# Editing a minibinder against the head decoration protein

An arginine on a loop of the target, the head decoration protein, offers a binder both a positive charge and a long stem to lean on. The site also includes tyrosines, prolines and exposed backbone.

Target sequence: MLEQTEYTPDELFISAPVTARATIKTGVSFPARTPLMADATDAATLVEWDGTPGKAIAISARDVTNTGSDQESTVYLQGGFRIGFVNWPDAVTTNKQKRAAFLGSPVFVDDEY

Starting binder, 76 residues: SNVTDEMIAEAIESFRKYYPEEDVTYEGVVKGDERMPIQLTNFSIEYLEHQYGLDLNSQAAEDEIQAQLLEVLKQQ

Every structure and outcome here is a computed prediction, not a laboratory measurement. Each candidate is built from and compared with the incumbent, the best design so far. Edited residues always belong to the binder.

## S14A

S14 grazes target Y7. Does S14A loosen the binder's hold?

Result: No, the predicted hold is about the same, and the incumbent stays. Alanine makes no steady contact, and binder K17 loses its salt bridge to target E6, apparently at little cost.

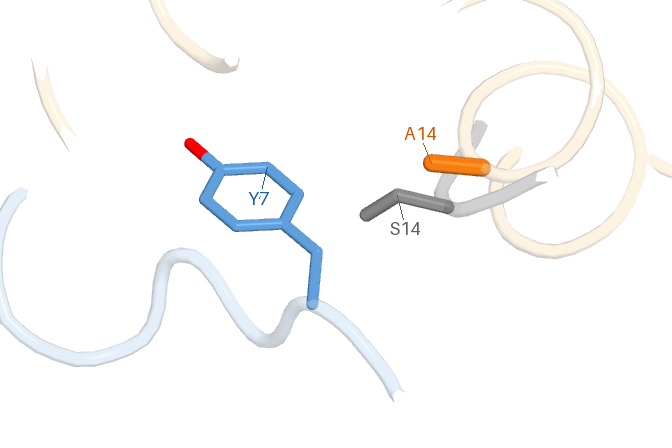
S14A beside target Y7, with the old side chain gray, the new orange and the target blue. In every panel, a dashed line is a polar contact in that particular model; the text goes by what most predictions agree on, which may be fewer bonds.

## S14L, Y19H, I38V, E46L

S14 and I38 brush the target, Y19 rests on its A16, and E46 bonds with its R33 and Y76. Do these edits weaken or strengthen the association?

Result: They greatly weaken the predicted association. No reliable pose emerges, though losing E46's salt bridge may contribute.

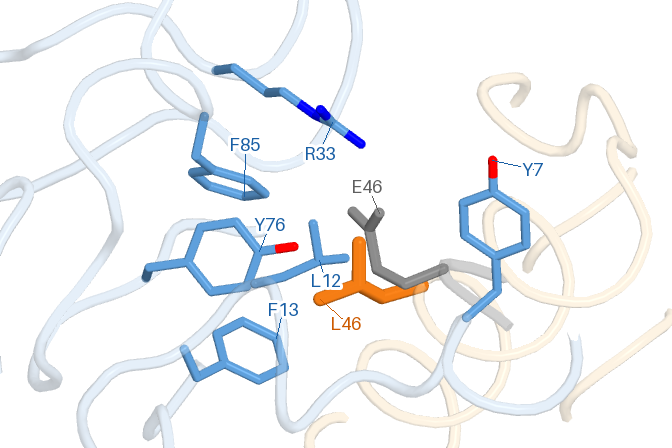
E46L near target F13, R33 and Y76.

## E46K, N57H, Q59M, E62D

E46 and E62 pair with target arginines, N57 meets target A32 and D63, and Q59 skims target R21. Could these edits boost affinity?

Result: No, predicted binding falls, and the pose is uncertain. Lysine may repel target R33, while the shorter aspartate may struggle to reach its partners.

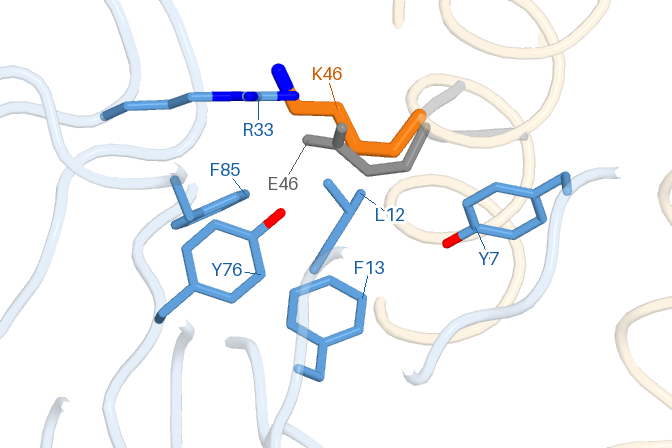
E46K near target R33, Y76 and F85.

## I38Y, N42I, N57H, E62Y

I38 grazes target T19, N42 hydrogen-bonds to target R62 and Y76, N57 meets target D63, and E62 bridges target R21 and R62. Is binding worse or better with these edits?

Result: Predicted binding is far worse, with no dependable pose. Replacing polar partners with bulkier, uncharged groups is a plausible cause.

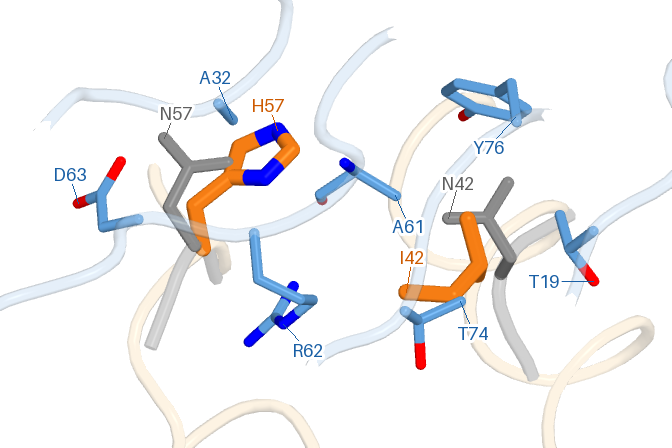
N42I and N57H near target A32, R62, D63 and Y76.

## Y18K, Q39K, E46D, E49W

Y18 lies against target P9, and Q39 hydrogen-bonds to target P17 and T19. E46 pairs with target R33, which E49 only brushes. Do these edits improve complementarity?

Result: No, modelled binding worsens sharply, and the placement is unclear. Lysine probably substitutes poorly for an aromatic ring or an amide.

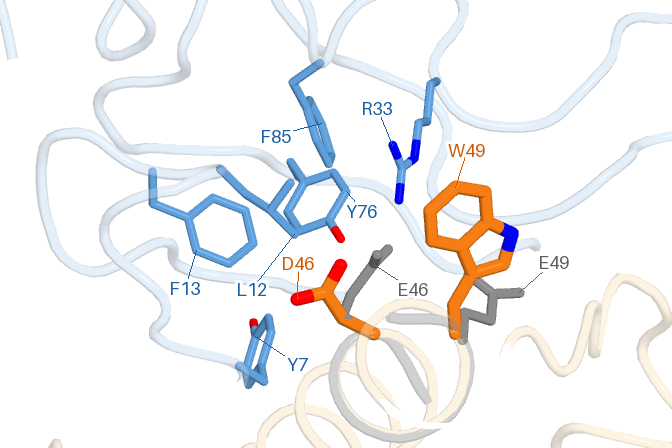
E46D and E49W near target L12, R33 and Y76.

## H50R

H50 leans on target Y7 and hydrogen-bonds to target E11. Does H50R reduce the hold?

Result: No, the predicted hold becomes much firmer, making this the incumbent. R50 lies against target Y7 and L12, perhaps helped by its longer stem. Binder Y18 gains target F13 and A16, and binder Y19 bonds to target P17's backbone, although binder E46 loses its salt bridge.

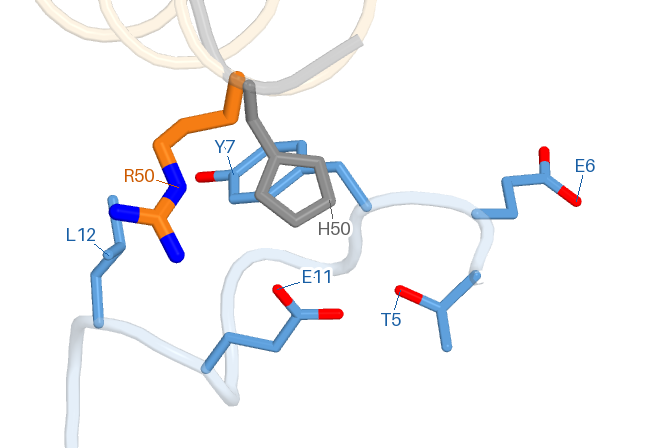
H50R beside target Y7, E11 and L12.

## Y19F, I38L, Q39N, N42A

Y19 meets target A16 and P17, and I38 covers target T19 and A20. Q39 hydrogen-bonds to target P17 and T19, and N42 to target R62 and Y76. Does this candidate weaken or strengthen the association?

Result: It strengthens the predicted association, and all four edits enter the incumbent. F19 rests on target S15 and A16, L38 adds target T74, and A42 touches target Y76. N39 keeps the amide's hydrogen bonds while nestling against target P17 and V18. Smaller side chains may seat helix 3 more snugly, but no single edit can be credited.

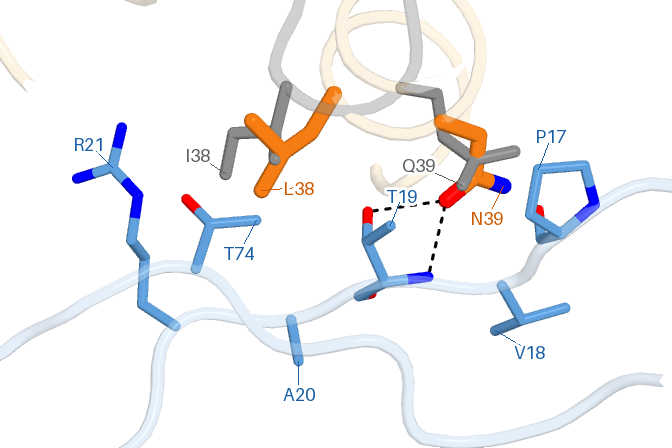
Q39N and I38L against target P17, V18, T19 and T74.

## R35Q, F43L, E46R, E62K

R35 touches target V18, F43 covers target P9 and F13, and E46 and E62 pair with target arginines. Could these edits boost affinity?

Result: No, expected binding drops steeply. The pose is unresolved, but positive charges facing arginines suggest repulsion.

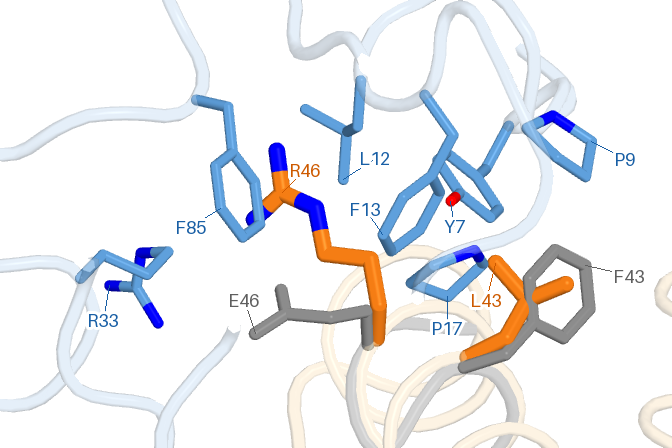
E46R and F43L near target P9, F13 and R33.

## F15N

F15, in helix 1, only skims target A16. Is binding worse or better with F15N?

Result: Predicted binding is far worse, without a trustworthy pose. So faint a contact hardly explains this; the ring may instead support the binder's own fold.

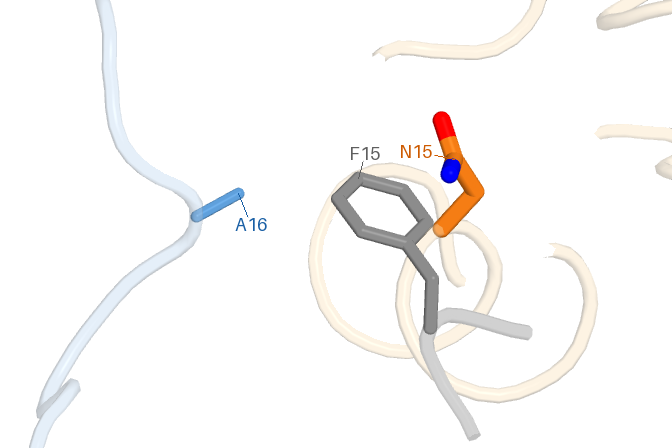
F15N near target A16.

## L38F, F43M, I45Q, E62N

L38 sits on target T19, A20 and T74, F43 on target P9 and F13, and I45 on target R62. E62 bridges target R21 and R62. Do these edits improve the fit?

Result: No, computed binding worsens greatly. The pose shifts: F38 moves to target A16, and M43 to target F13 and P17. Q45 and N62 still meet target R62, but position 62's salt bridges vanish. Altered shape and lost charge may both matter.

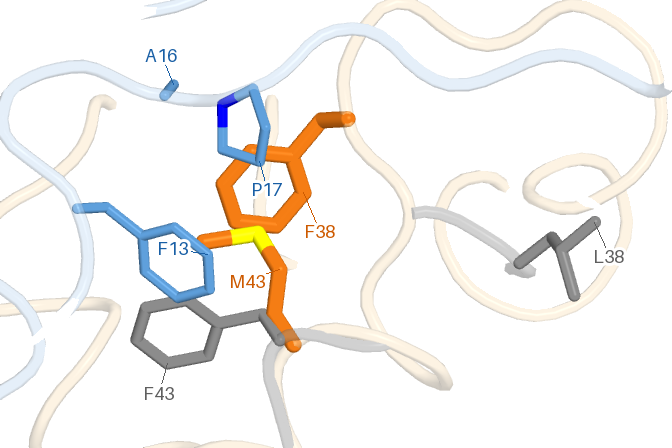
L38F and F43M near target F13, A16 and P17.

## Q51R

Q51, in helix 3, hydrogen-bonds to target Y7's backbone. Does Q51R loosen the hold?

Result: No, the predicted hold is about level, and the edit is not kept. Arginine merely grazes target Y7, so that bond seems dispensable.

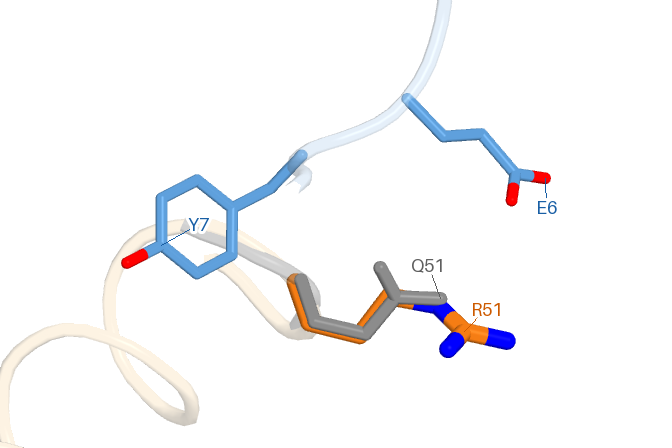
Q51R beside target E6 and Y7.

## I65V

I65, in helix 4, has no lasting target contact. Does I65V weaken or strengthen the association?

Result: Neither appreciably, in the prediction, so the incumbent stays. Valine also makes no steady contact, which probably explains the tie.

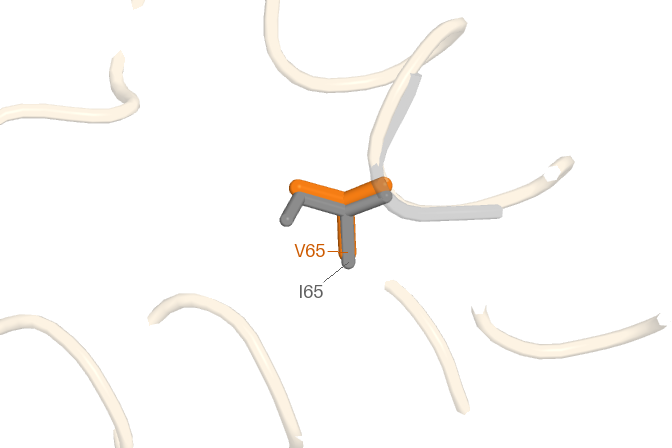
I65V, with no target residue close enough to draw.

## F43I, Y47M, R50M, N57D

F43 covers target P9 and F13, Y47 and R50 share target Y7, and N57 bonds to target D63 through their backbones. Could these edits boost affinity?

Result: No, predicted binding is much reduced. Both methionines still touch target Y7, but I43 trades target P9 for P17, and D57 puts negative charge beside target D63. Repulsion and rearranged packing are possible causes.

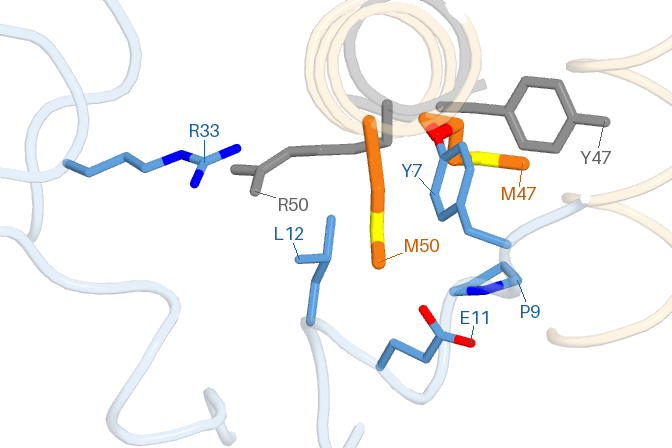
R50M and Y47M near target Y7, P9, E11 and L12.

## I12V

I12, in helix 1, makes no regular target contact. Is binding worse or better with I12V?

Result: Neither; modelled binding is similar, and the incumbent remains. Valine gains no contact, and the helix seems to tolerate the trim.

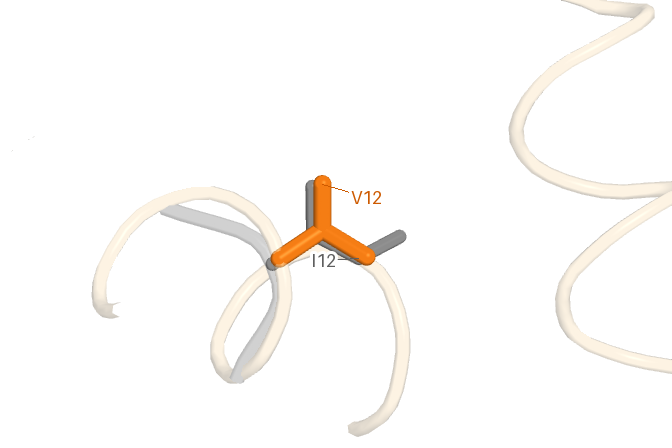
I12V, with no target residue within drawing range.

## S14M, Y18R, F43R, L56N

S14 brushes target P9, Y18 and F43 press against it, and L56's backbone bonds to target R62. Do these edits improve complementarity?

Result: No, predicted binding worsens greatly. M14 rests on target P9 and both arginines form salt bridges with target D10, while N56 loses contact. The new charge pairs apparently cannot offset the lost aromatic packing and loop bond.

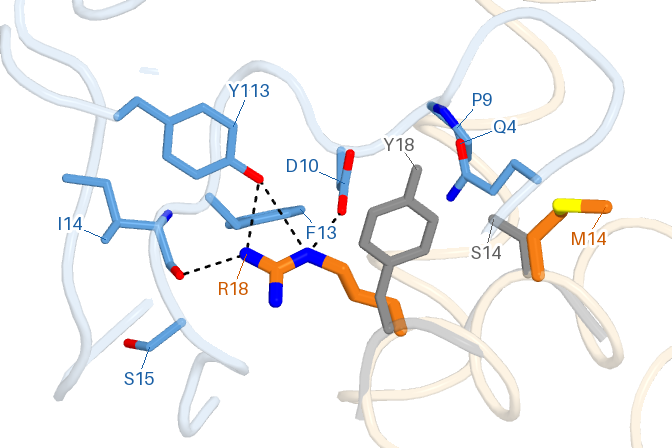
Y18R and S14M near target P9, D10 and I14.

## A42L, I45V, E46I, L56F

A42 touches target Y76, I45 and L56 meet target R62, and E46 contacts target F13, F85 and R33. Do these edits reduce the hold?

Result: Yes, the predicted hold is far weaker, with no convincing pose. Crowding at position 42 or removing the acid could be responsible.

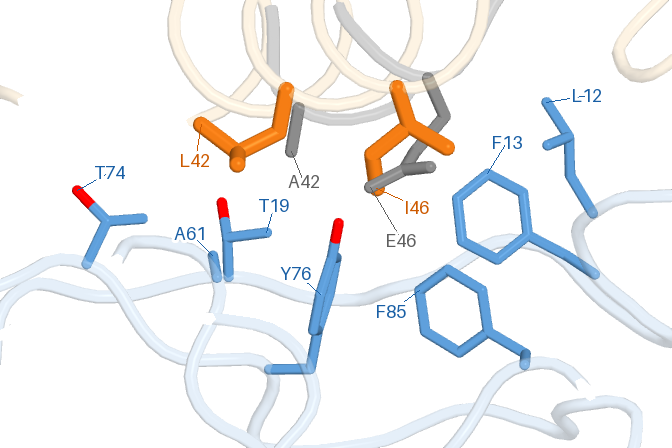
E46I and A42L near target F13, Y76 and F85.

## F19Y, A42D, R50H, Q51K

F19 rests on target S15 and A16, A42 on target Y76, and R50 on target Y7 and L12. Q51 bonds to target Y7. Does this candidate weaken or strengthen the association?

Result: It severely weakens the computed association, although D42 forms a salt bridge with target R62. Y19 loses target S15, H50 loses target L12, and K51 disengages. Undoing H50R probably hurts, and burying aspartate may too.

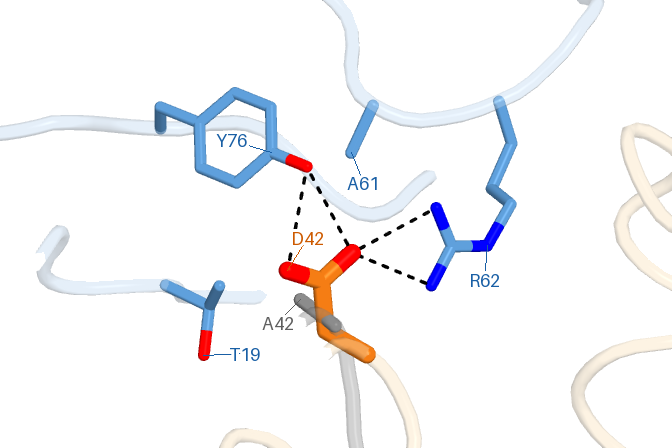
A42D among target T19, A61, R62 and Y76.

## What this target wants

The best design carries Y19F, I38L, Q39N, N42A and H50R, and is predicted to bind far better than the start.

Final binder: SNVTDEMIAEAIESFRKYFPEEDVTYEGVVKGDERMPLNLTAFSIEYLERQYGLDLNSQAAEDEIQAQLLEVLKQQ

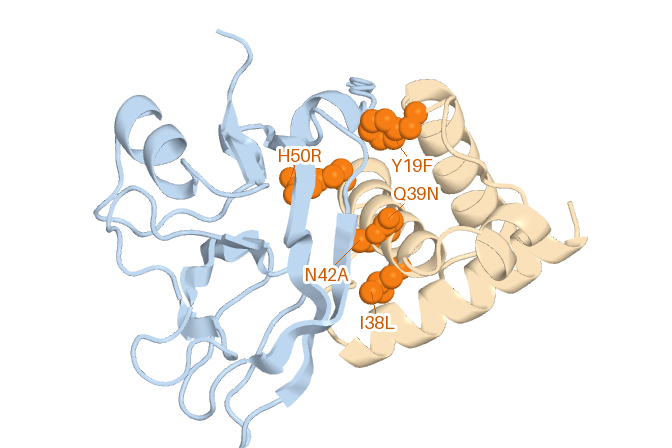
The final complex, with the target pale blue, the binder pale orange and side chains changed from the start as orange spheres.

The predictions favor an interface built on binder helix 3. Arginine at 50, lying against target Y7 and L12, has the clearest individual support. Leucine at 38, a backbone-binding asparagine at 39 and a small alanine at 42 are favored as a group with phenylalanine at loop position 19.

Less directly, combined edits suggest keeping aromatic rings at binder positions 18 and 43 around target P9, and glutamates at binder positions 46 and 62 facing the target's arginines. Binder F15 appears worth preserving despite its faint contact, whereas the single edits at binder positions 12, 14, 51 and 65 matter little.

The predictions disfavor candidates that put like charges near target R33, R62 or D63, enlarge binder position 42, or give up aromatic packing for new salt bridges.